Variants of a minibinder against a ribonuclease P protein

The target, the ribonuclease P protein component from Chloroflexota: MSLPTKQRIRHPAEFRRVFACGRRVSSEFVNVVVLTNDLPYPRVGLSVSKRVGGAVVRNLVKRRIRNSFAEMNLNSGWDIVVTARPQASEVSFTELDRAIKKSIERAGVNLTEIRESGVAI

The starting minibinder, 65 residues long: QPPYGGYLLRIKNPEEFAEWAREVGEAIRENVESPEELIAHIAEFLRENGLLTEERARILREVLQ

The site centres on a helical stretch of the target that presents nonpolar P12, A13, F15, F19 and A20 alongside R16. The target's R10, R24, K50, R51 and R58 add further positive charge. The starting binder, which is the first working design, meets this surface with two helices and a loop. All structures here are computed, and the effect of each replacement is inferred from a predicted interface rather than measured.

1. Q: Suppose the binder takes E to D at position 23 and F to R at position 45. Would that be an upgrade? A: No, a large downgrade in predicted binding, with no reliable pose. In the working design, E23 touches target F19, forms a salt bridge with R24 and hydrogen-bonds to target N31, while F45 rests on target R16 and A20. The shorter aspartate may not reach, and arginine may repel R16, but their effects cannot be separated.

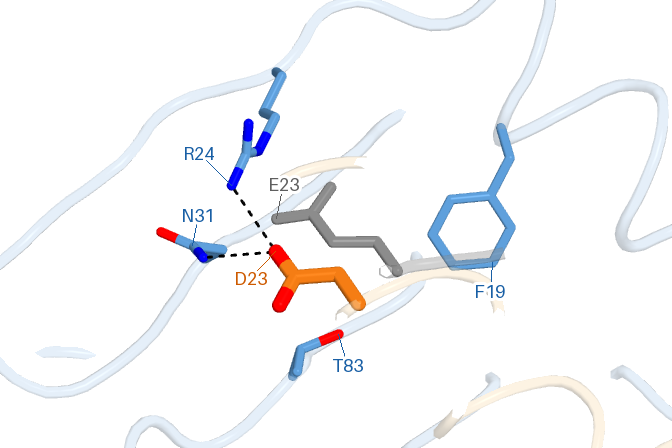
E to D at position 23 near target F19, R24 and N31, with the old side chain gray, the new one orange and target residues blue. Dashes in these pictures mark polar contacts in a single prediction; the text goes by what most predictions agree on, which may be fewer bonds.

2. Q: Following F to D at position 45, how does the mutant compare with the working design? A: It is predicted to bind worse, and its placement is uncertain. A small acid on the second helix probably cannot match the ring's packing against target R16 and A20, despite a charge that complements arginine.

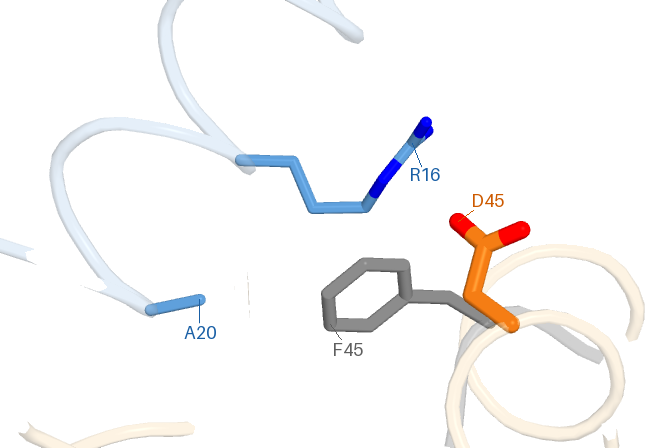
F to D at position 45, laid onto the earlier pose, beside target R16 and A20.

3. Q: What do G to D at position 6 and A to S at position 27 do to affinity? A: They sharply lower predicted affinity, leaving no dependable pose. The binder's G6 only grazes target A20, C21 and G22, whereas A27 sits against target F15 and F19. A hydroxyl may suit that aromatic patch poorly, or the loop may need glycine's flexibility.

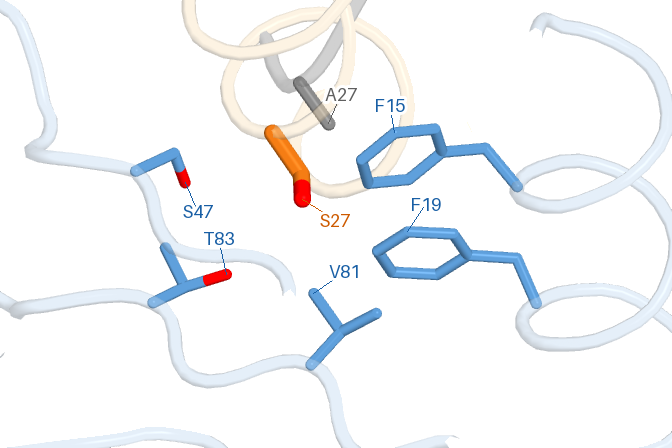
A to S at position 27, with target F15, F19 and S47.

4. Q: Does H to F at position 41 weaken or strengthen the binder's grip? A: It greatly strengthens the predicted grip. Histidine, on the second helix, scarcely reaches target R16. Phenylalanine covers target P12, A13 and R16 and adds a backbone hydrogen bond with R16, so a larger, nonpolar ring seems to fit this patch. This mutant becomes the working design.

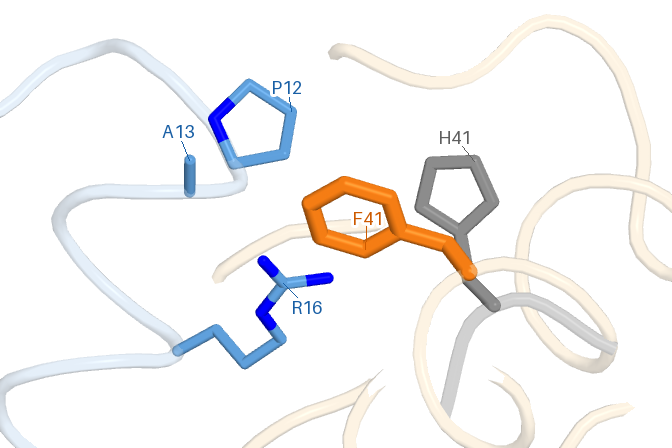
H to F at position 41, with target P12, A13 and R16.

5. Q: Would swapping N to L at binder position 31 be an upgrade? A: Yes, a predicted upgrade. Asparagine touches target P12 and hydrogen-bonds to the backbone of R10. Leucine gives up that bond but lies against both P12 and F15, plausibly extending the first helix's hydrophobic face. The replacement is carried forward.

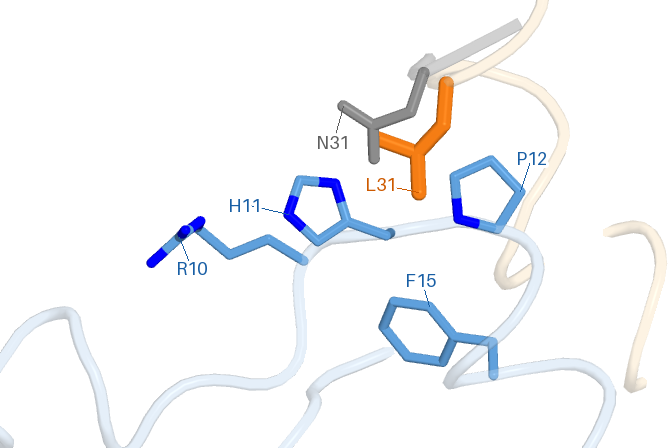
N to L at position 31, with target R10, P12 and F15.

6. Q: After F to L at position 45, how does binding compare? A: It is predicted to be far worse. Leucine still meets target R16 and A20, but the binder's W20 loses its contact with A20. A broad, flat ring may support the surrounding packing better than a branched chain.

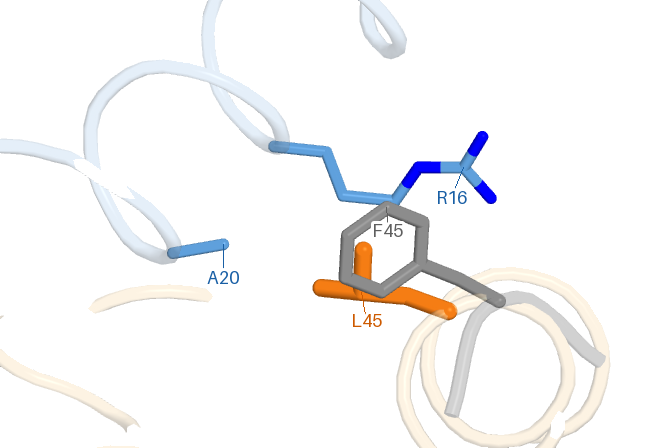
F to L at position 45, with target R16 and A20.

7. Q: What does F to Y at position 41 do to affinity? A: It lowers predicted affinity greatly. Tyrosine still lies on target P12 and R16 and hydrogen-bonds to R16, but a hydrogen bond to the backbone of A13 replaces packing on that residue. These bonds may not repay the cost of taking a hydroxyl out of water.

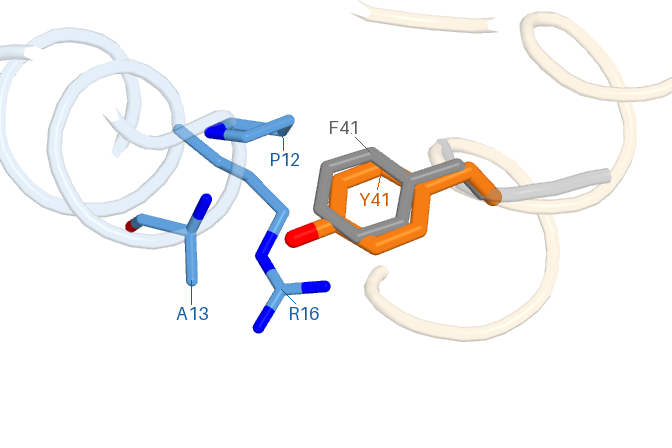
F to Y at position 41, with target P12, A13 and R16.

8. Q: Does E to T at position 23 loosen or tighten the grip? A: It loosens the modelled grip severely, and no trustworthy pose emerges. Threonine is short and uncharged, so it probably cannot reproduce glutamate's links from the first helix to target R24 and N31.

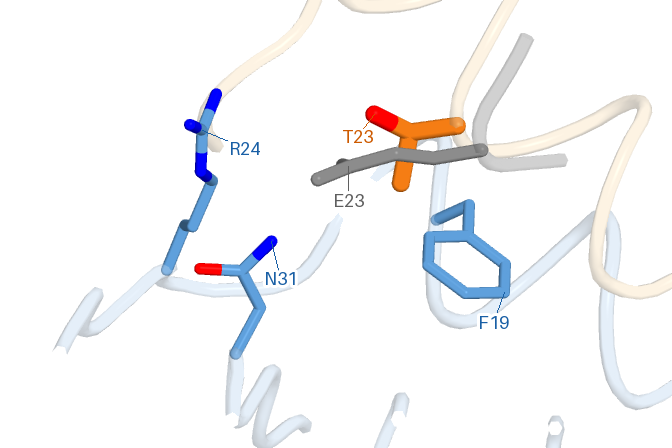
E to T at position 23, with target F19, R24 and N31.

9. Q: Suppose A to E at position 27 comes with F to E at position 41. Is that an upgrade? A: No, a steep predicted downgrade, without a settled pose. Both put charge where the working design has nonpolar packing, A27 on target F15 and F19, and F41 on target P12 and A13. Either could be responsible.

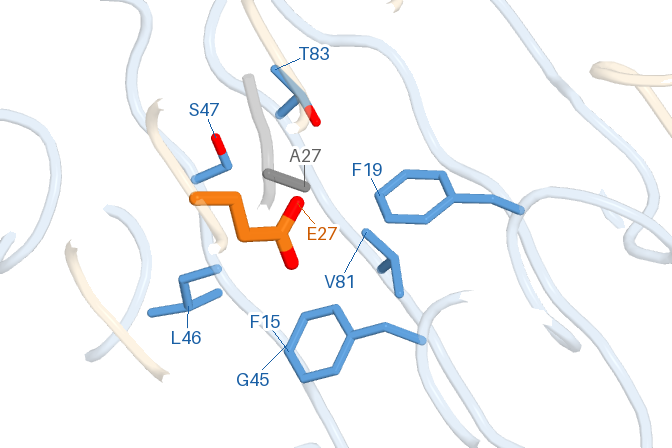
A to E at position 27, with target F15, F19 and S47.

10. Q: Following E to D at position 26 and F to Y at position 41, how does the mutant compare? A: It is expected to bind far worse. Aspartate keeps the contact with target S49 and adds a hydrogen bond to it, while tyrosine again trades packing on target A13 for a hydrogen bond. Mutant 7 suggests that tyrosine alone could account for the loss.

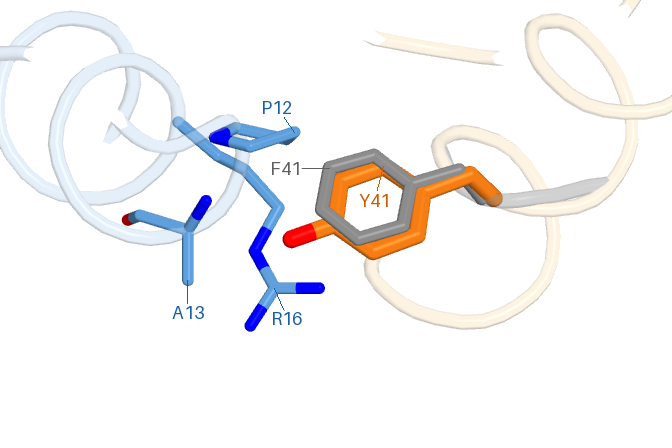
F to Y at position 41, beside target P12, A13 and R16.

11. Q: What do E to D at position 26 and F to Y at position 45 do to affinity? A: They raise predicted affinity. Position 26 still touches target S49, and position 45 still covers target R16 and A20. The binder's R29 now lies near the like-charged target K50. These contacts do not explain the gain, and neither replacement can take sole credit. Both join the working design.

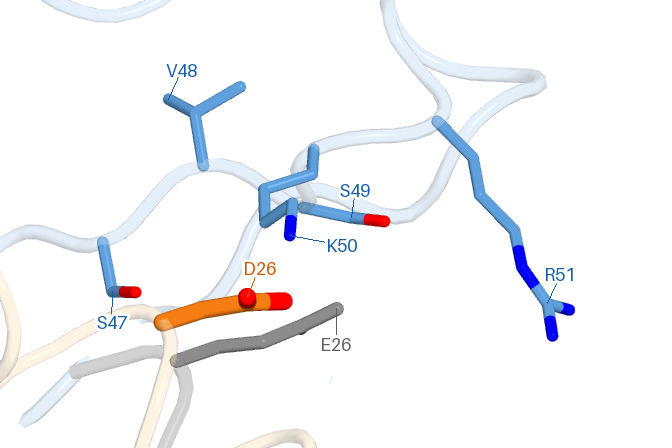
E to D at position 26, with target S49, K50 and R51.

12. Q: Do Y to V at position 7 and Y to D at position 45 weaken or strengthen the grip? A: They weaken the predicted grip greatly. Valine touches target G22 but lacks Y7's backbone hydrogen bond to it and its packing on target R24. The binder's E23 switches its hydrogen bond from target N31 to T83. D45 gains a salt bridge with target R16 but leaves A20, and that bridge apparently cannot offset the combined losses.

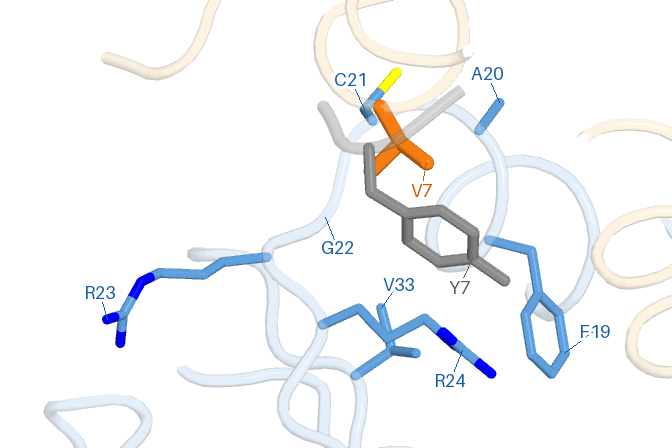
Y to V at position 7, with target A20, G22 and R24.

13. Q: Would R to Y at position 22 be an upgrade? A: No, a large computed downgrade, with no convincing pose. The binder's R22 lies near target R51, so removing its charge might seem helpful. The contacts leave this result unexplained.

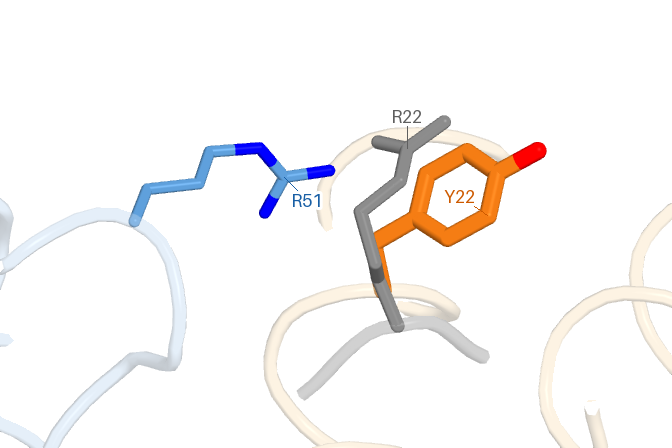
R to Y at position 22, with target R51.

14. Q: With F to Y at position 41 in the current working design, how does binding compare? A: It is again predicted to be worse. The ring stays on target P12 and R16 and hydrogen-bonds to the backbone of A13, but loses the packing on A13 and the hydrogen bond with R16. The hydroxyl still seems ill suited here.

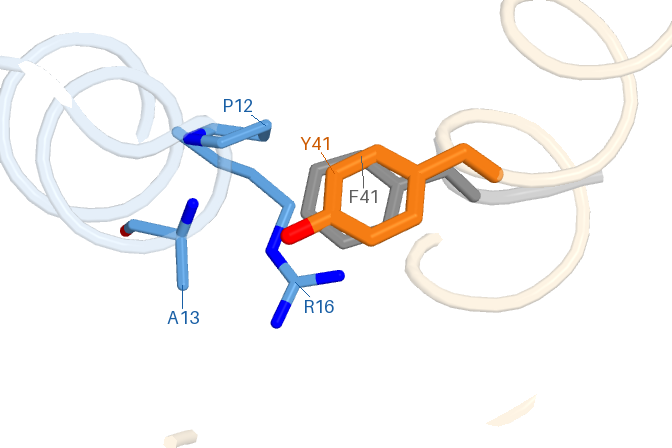
F to Y at position 41, near target P12, A13 and R16.

15. Q: What does Y to V at position 4 do to affinity? A: It leaves predicted affinity about the same. Tyrosine only brushes target C21. Valine makes no lasting contact, while the binder's P3 settles against C21. This loop position appears peripheral, and the working design keeps Y4.

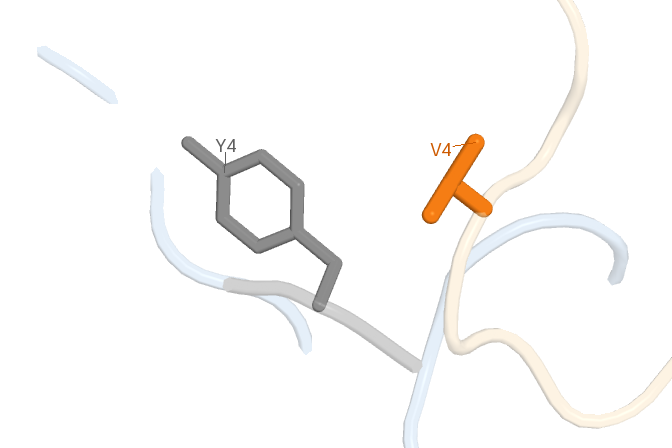
Y to V at position 4, with the old binder laid onto the new pose and no target residue near enough to draw.

16. Q: Does F to W at position 41 weaken or strengthen the grip? A: Neither, the modelled grip is essentially unchanged. Tryptophan covers the same target P12, A13 and R16 without the backbone hydrogen bond, and the binder's D26 gains a bond to the backbone of target K50. Since a larger ring fits, tyrosine's problem is probably its hydroxyl rather than its bulk. F41 stays.

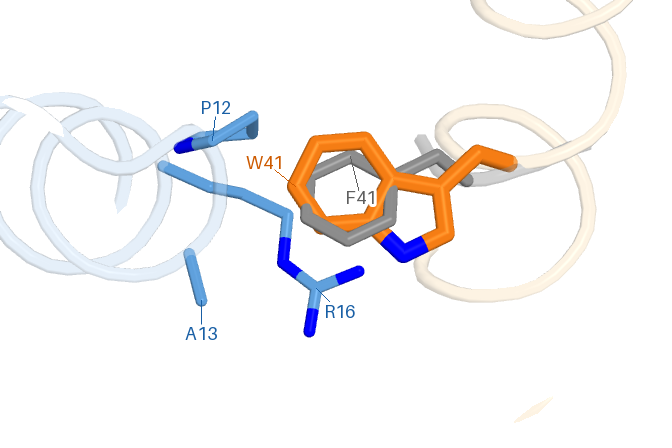
F to W at position 41, with target P12, A13 and R16.

17. Q: Suppose Y to F at position 7 accompanies F to E at position 41. Is that an upgrade? A: No, a major predicted downgrade, and the pose is unresolved. Phenylalanine could in principle keep Y7's contacts with target G22 and R24, whereas glutamate removes the ring covering target P12 and A13. Position 41 is the likelier cause, though it is not isolated.

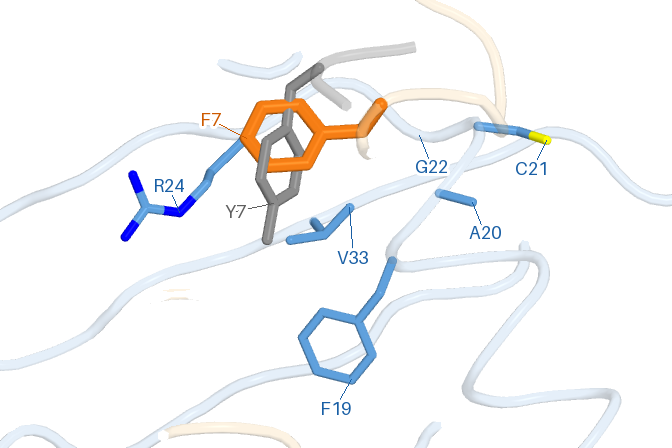
Y to F at position 7, laid onto the earlier pose, with target G22 and R24.

The best design overall is mutant 11: QPPYGGYLLRIKNPEEFAEWAREVGDAIRELVESPEELIAFIAEYLRENGLLTEERARILREVLQ

It carries E to D at position 26, N to L at position 31, H to F at position 41 and F to Y at position 45. Its interface is modelled with confidence, and it is predicted to bind far better than the start.

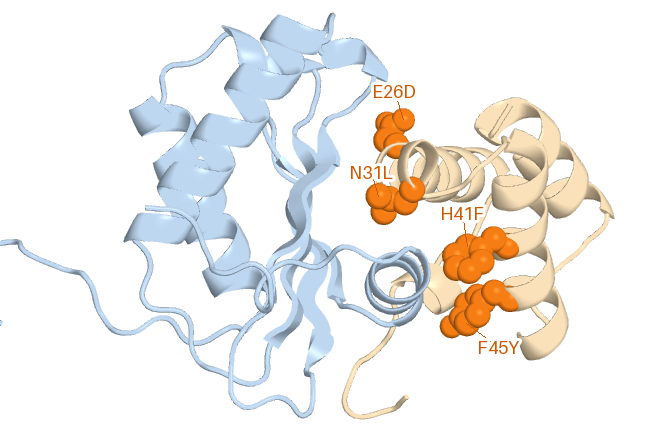
The final complex, with the target pale blue, the binder pale orange and side chains that differ from the start as orange spheres.

Against this target, the predictions favor nonpolar cover for the exposed helix. That means phenylalanine or tryptophan at binder position 41 over target P12, A13 and R16, leucine at 31 against target P12 and F15, and an aromatic ring at 45 over target R16 and A20. They also favor glutamate at 23, long enough to reach target R24 and N31, and arginine at 22, for unclear reasons. The binder's A27 and Y7 seem worth keeping, although both change only in pairs.

The predictions disfavor tyrosine at 41, leucine or aspartate at 45, and threonine at 23. Although the site is rich in positive charge, every mutant with an acid in place of the ring at 41 or 45 is predicted to bind less well.